The target is a bacterial protein containing a polymerase nucleotidyl transferase domain, with this sequence: MRLEDVRRILAENKAELKAQGVKSLAVFGSVARGDSGPGSDVDLIGEFERPFGLFRFVEVKQYLGRILGCPVDLVTEDSLHPALRDTILSEAVRAASGLAFPHRRYPGGN

The starting design is an 80-residue helical minibinder: MSEEEEFEELLEEIEEEMEELIEETAEELFRRFPREESRRMTELFYEAKEVMMKSIRRSGNLSAYYQFKYEMREFFEKLQ

Structure prediction before any mutation:
């Protein structure tokens, strides 16, 4: 699967991803490097609205696998080994953003 | 025994404990809820275990194991 296909499919499903609490998704690994083959996993780093439970995370992973039609490896920045974190984050390419809607800010702002 | 072999043994023990928690919770689900709903939830628990085991291997620490235990126990308590 190519990066442009991942972006297109995620854009087509933006409302549901937002409803499930996904704030952003970025691609890393073979799809981000442009060397993926047929049947390759899609490696995604996600940011989620808090609190975000384990079971919701698994449901989002399942949903992503369904809409992309291939295996998905979903991680968060915190789940990466510290020695690998900077390398993975530096190669990651944004695939979906602006999913969170800041509805209102309380008095006191930021 | 090498450090890799010791870590793999720890992972096996952790996975066995996670599976025991799932089976205990599944037993209660099948007692209380329709078969199909209980099966679906049990399958979700097993997929969560796989996600957490992968996280442990990837991160090199046990935080995902403790998260799994906490969330399974919270779920089980709600069945009581």
């Amino acid at each position: 699967m190519r990066l442009e296909d991942v972006r297109r499919i995620l854009a087509e499903n933006k409302a549901e991803l937002k409803a499930q609490g996904v704030k952003s998704l970025a691609v890393f690994g073979s799809v981000a490097r442009g060397d993926s083959g047929p049947g390759s996993d899609v490696d995604l780093i996600g940011e989620f609205e808090r609190p975000f439970g384990l079971f919701r995370f698994v449901e989002v992973k399942q949903y992503l696998g369904r809409i992309l039609g291939c295996p998905v490896d979903l991680v968060t920045e915190d789940s990466l080994h510290p020695a690998l974190r900077d390398t993975i984050l530096s190669e990651a390419v944004r695939a979906a953003s602006g999913l969170a809607f800041p509805h209102r800010r309380y008095p006191g702002g930021n | 025994m090498s450090e890799e072999e010791e870590f793999e043994e720890l992972l096996e023990e952790i996975e066995e404990e996670m599976e025991e928690l799932i089976e205990e919770t599944a037993e209660e689900l099948f007692r209380r809820f329709p078969r199909e709903e209980s099966r679906r939830m049990t399958e979700l628990f097993y997929e969560a275990k796989e996600v957490m085991m992968k996280s442990i291997r990837r991160s090199g620490n046990l935080s995902a194991y403790y998260q799994f235990k906490y969330e399974m126990r919270e779920f089980f308590e709600k069945l009581q």

The site centers on a target helix bearing hydrophobic L54, F55, F57 and V58 and polar E59, K61 and Q62. Nearby lie the target's G53, strand residues D73 to V75, and S79 to H81. The binder faces them with its second and third helices.

Every structure and binding effect described here is a computed prediction, and none has been measured. Each round makes one swap in the baseline, the best design so far.

## Round 1

Q: Binder F45, in helix 2, rests against target F55. What does F45Y do?

A: The swap is computed to be unfavorable and is dropped. Tyrosine still meets target F55, and binder F75 joins it, so the contacts do not explain the setback.

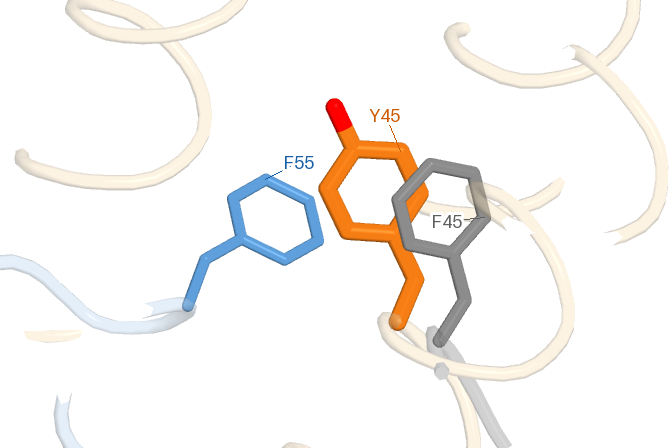
F45Y beside target F55, with the old side chain gray, the new one orange and target residues blue. Here and below, any dashes link polar atoms that lie close in one sampled model; only those that persist from model to model count as bonds in the text.

## Round 2

Q: Binder S55, in helix 2, grazes target S79. How does S55D fare?

A: It is inferior by the score, so serine stays. Aspartate packs against target S79 but finds no salt bridge, and partly burying an unpaired charge may be costly.

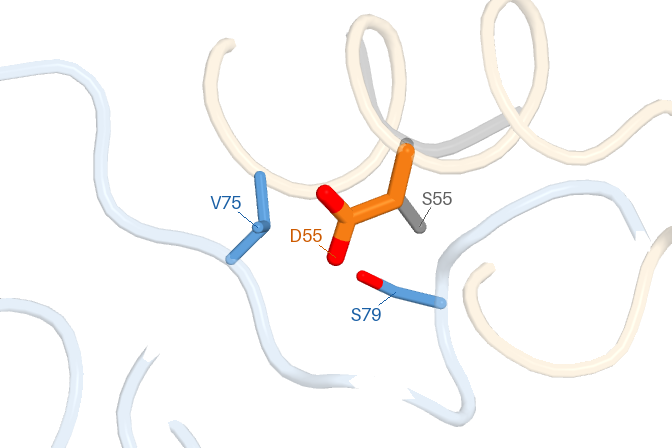
S55D with target V75 and S79.

## Round 3

Q: Binder L44, in helix 2, contacts target F55 and V58. What follows from L44F?

A: The modelled interface improves, and F44 enters the baseline. The ring keeps both partners and reaches target E59 and Q62. Binder V51 gains target V58, while binder A48 loses target L54. The broader side chain probably covers the target helix better.

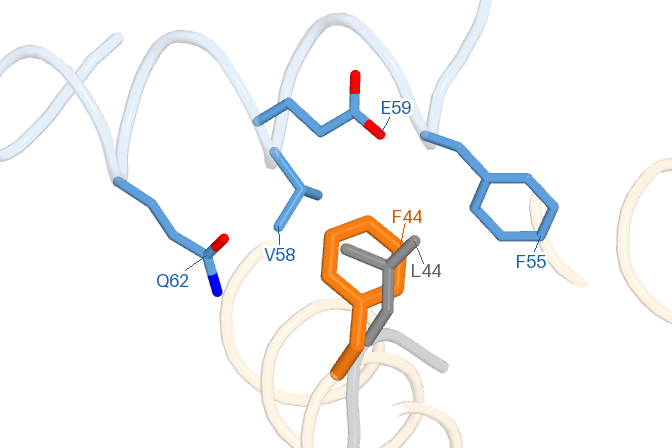
L44F with target F55, V58, E59 and Q62.

## Round 4

Q: Binder A48, in helix 2, now only brushes target V58. What about A48I?

A: The result is computed to be neutral, and alanine remains. Isoleucine contacts target L54, F55 and V58, but binder E47 loses its hydrogen bond to target Q62. The gain and loss may cancel.

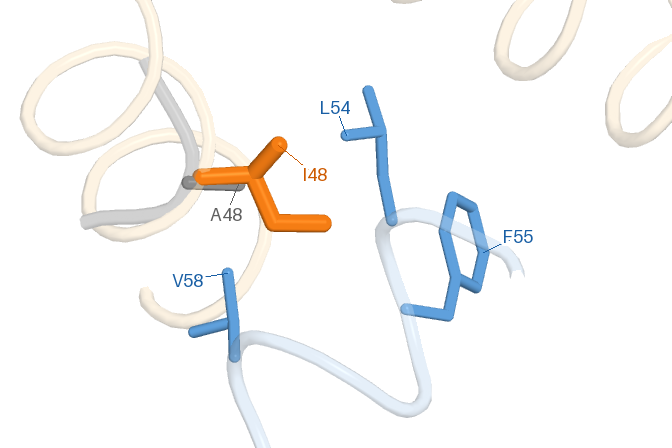
A48I with target L54, F55 and V58.

## Round 5

Q: Binder S59, in helix 2, lightly touches target S79, L80 and H81. What happens with S59P?

A: The design is far less likely to bind, by the model, and is discarded. Proline makes no lasting target contact. Binder R58 loses target V75 and its salt bridge to target D73, and binder V51 loses target K61. Lacking a backbone NH, proline may distort this stretch of helix.

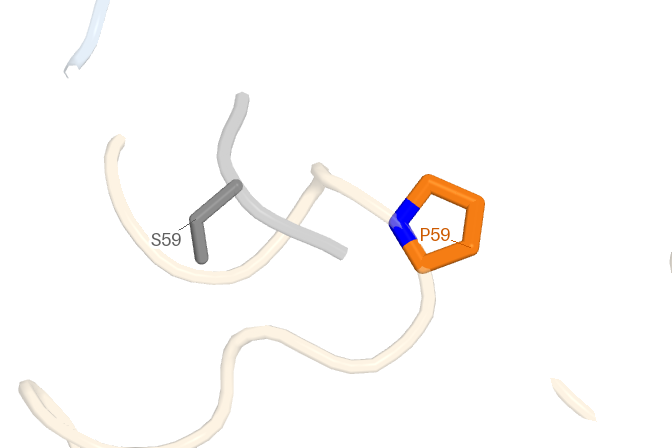
S59P, with the old binder laid onto the new pose and no target residue close enough to draw.

## Round 6

Q: Binder F45 still sits on target F55. How does F45Y fare now that the baseline carries F44?

A: It is about level by the score and is not adopted. Tyrosine keeps the same contact, and its hydroxyl appears to offer no advantage in either background.

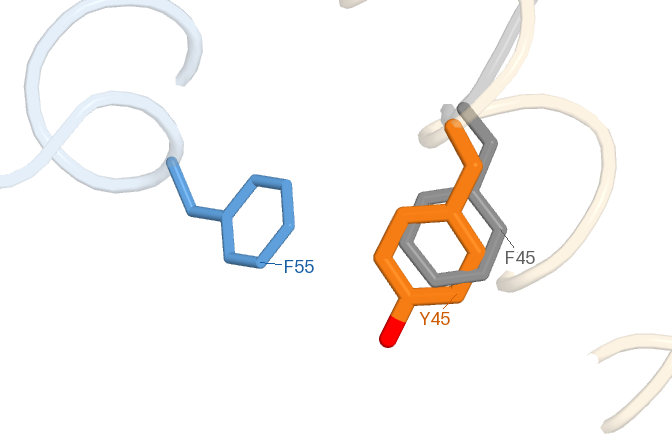
F45Y with target F55.

## Round 7

Q: Binder F44 spans target F55, V58, E59 and Q62. What does F44V do?

A: It is expected to reduce affinity sharply, so phenylalanine stays. Valine reaches only target F55 and V58, and new contacts elsewhere do not compensate. Leucine had those same two partners, so valine's smaller size and weaker helix preference may add to the cost.

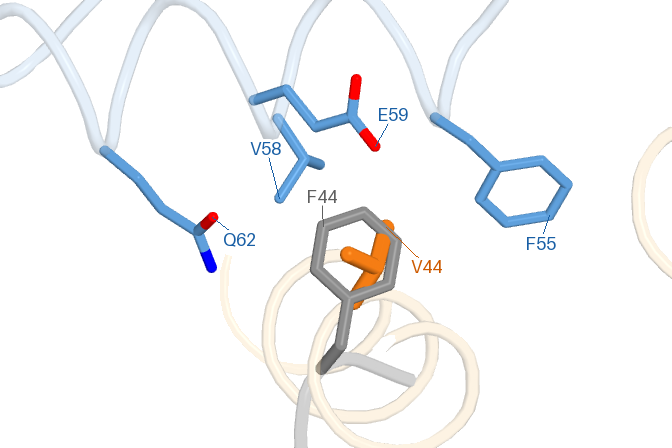
F44V with target F55, V58, E59 and Q62.

## Round 8

Q: Binder M52, in helix 2, lies against target L54. What comes of M52Y?

A: The swap is computed to be highly unfavorable and is rejected. The model cannot place the binder reliably, so its contacts are unknown. A rigid ring may not fit where flexible methionine does.

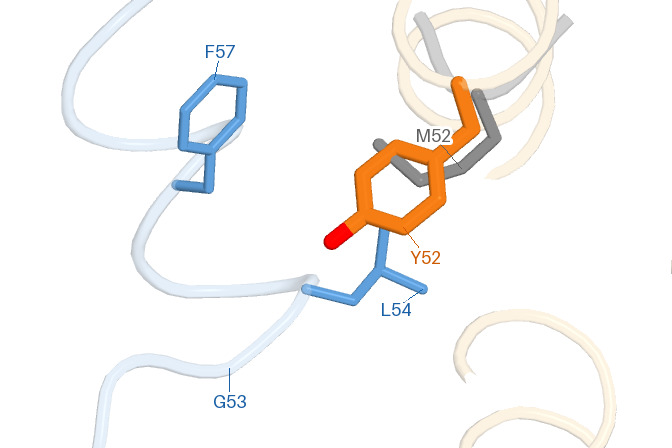
M52Y with target G53, L54 and F57.

## Round 9

Q: Binder V51, in helix 2, nestles among target F57, V58 and K61. How does V51M compare?

A: The modelled interface deteriorates, and valine is retained. Methionine has the same partners, so the contacts give no clear cause. Compact valine may simply match the space better.

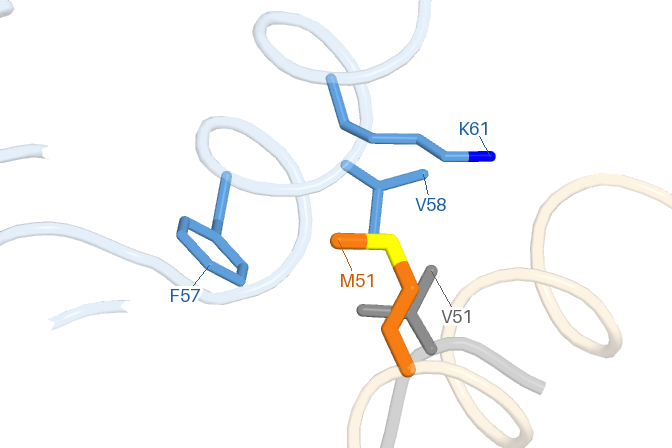
V51M with target F57, V58 and K61.

## Round 10

Q: Binder F75, in helix 3, skims target F55. What is the effect of F75A?

A: Affinity is expected to stay about the same, and the baseline stands. Alanine also just skims target F55, suggesting that the ring adds little at this edge.

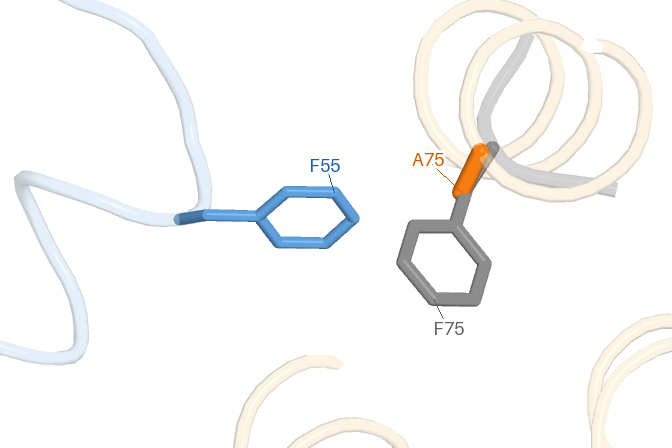
F75A with target F55.

## Round 11

Q: Binder F45 leans on target F55. What happens with F45E?

A: It is far inferior by the score and is set aside. Glutamate hardly reaches target F55, and binder E71 loses its packing there too. A charged side chain is probably a poor cover for this hydrophobic ring, which phenylalanine and tyrosine both contact.

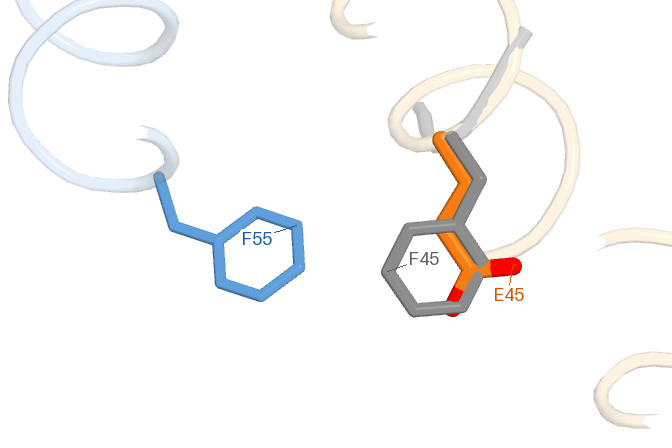
F45E with target F55.

## Round 12

Q: Binder Q67, in helix 3, contacts target L54. What does Q67W bring?

A: The design is less likely to bind, by the model, so glutamine stays. Tryptophan touches target G53, L54 and F57, but binder E71 loses target G53 and its hydrogen bond to the backbone of target L54. Binder V51 also loses target V58. The bulky ring may displace more useful interactions than it adds.

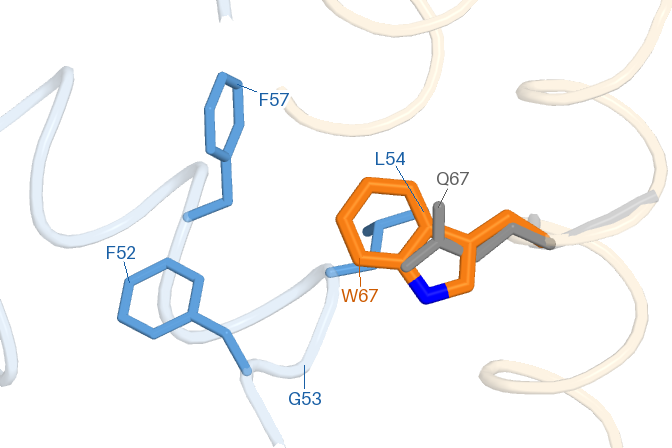
Q67W with target F52, G53, L54 and F57.

## Round 13

Q: Binder V51 packs against target F57, V58 and K61. How does V51S turn out?

A: The modelled interface deteriorates severely, and the swap is dropped. Serine only grazes target K61. Small and polar, it probably leaves a hydrophobic gap. Together with V51M, this suggests that both size and shape matter here.

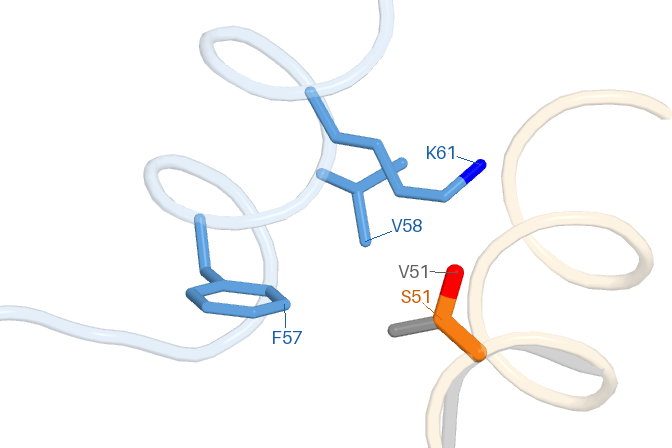
V51S with target F57, V58 and K61.

## Round 14

Q: Binder M18, in helix 1, has no consistent target contact. What does M18R do?

A: It is superior by the score and joins the baseline. Arginine makes no consistent target contact either. Binder F68 gains target F55, while binder F44 loses target Q62 and binder M52 loses target L54. These shifts do not explain the result, which may reflect an indirect effect on the binder's fold.

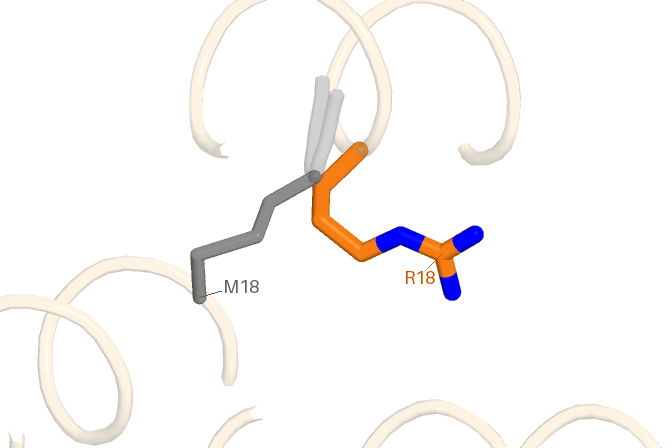
M18R, with no target residue close enough to draw.

## Round 15

Q: Binder S59 now rests on target S79. What follows from S59E?

A: It is expected to reduce affinity greatly, so serine is kept. Glutamate just brushes target D78, where like charges may repel. Binder R58 loses target V75 and a backbone hydrogen bond with target H81. As with proline, replacing this serine seems to unsettle the neighboring arginine.

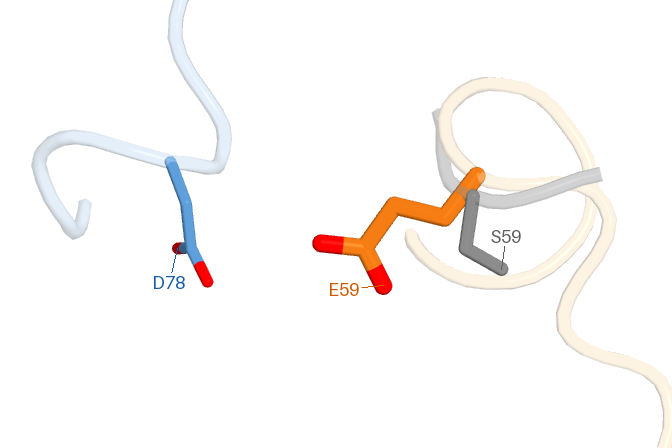
S59E with target D78, the old binder laid onto the new pose.

## Round 16

Q: Binder S55 makes only glancing contact with target S79. How does S55M fare?

A: The swap is computed to be favorable and is carried forward. Methionine packs against target L54 and F57. Its long, nonpolar side chain probably extends the hydrophobic interface in a way that serine and aspartate cannot.

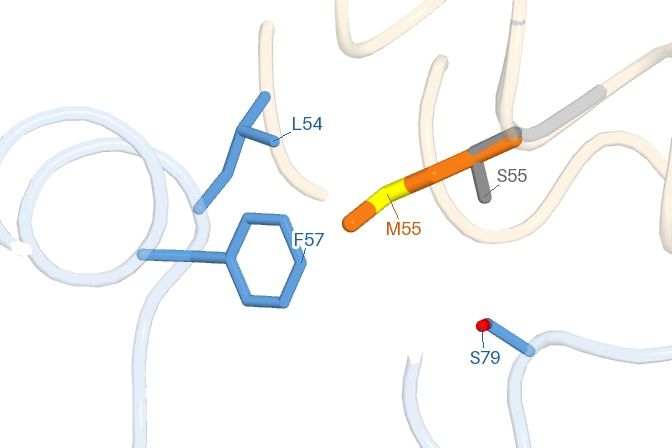
S55M with target L54, F57 and S79.

## The resulting design

The best design carries M18R, L44F and S55M. It is far superior to the start by the score, and its interface is predicted with confidence.

Its sequence is: MSEEEEFEELLEEIEEEREELIEETAEELFRRFPREESRRMTEFFYEAKEVMMKMIRRSGNLSAYYQFKYEMREFFEKLQ

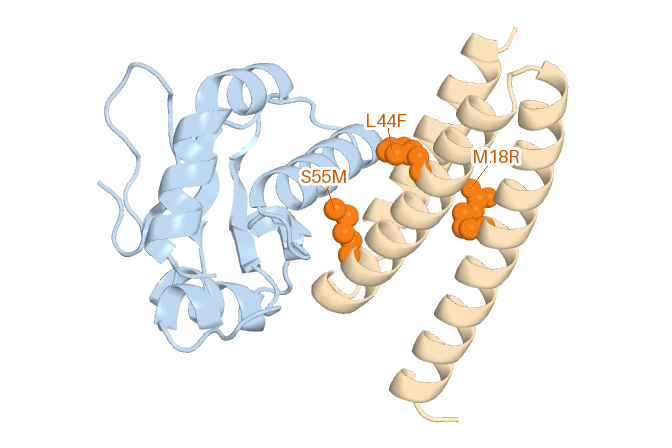
The final complex, with the target pale blue, the binder pale orange and the side chains that differ from the start as orange spheres.

## What this target wants

The predictions favor well-fitted nonpolar cover for target L54, F55, F57 and V58. On the binder, that means phenylalanine at 44, an aromatic ring at 45, compact valine at 51 and methionine at 52 and 55. Binder F68 and M72 complete the cover, while positions 48 and 75 tolerate the size changes tried.

Polar contacts frame this patch. Binder E47 pairs with target K61 and Q62, binder R58 with target D73 and H81, and binder E71 with the backbone of target L54 and F55. The model also prefers serine at binder 59 and, for unclear reasons, arginine at 18.

The predictions argue against acidic residues at binder 45, 55 and 59, proline at 59, smaller side chains at 44 and 51, methionine at 51, and large rings at 52 and 67. Added bulk is least promising where it costs an existing hydrogen bond.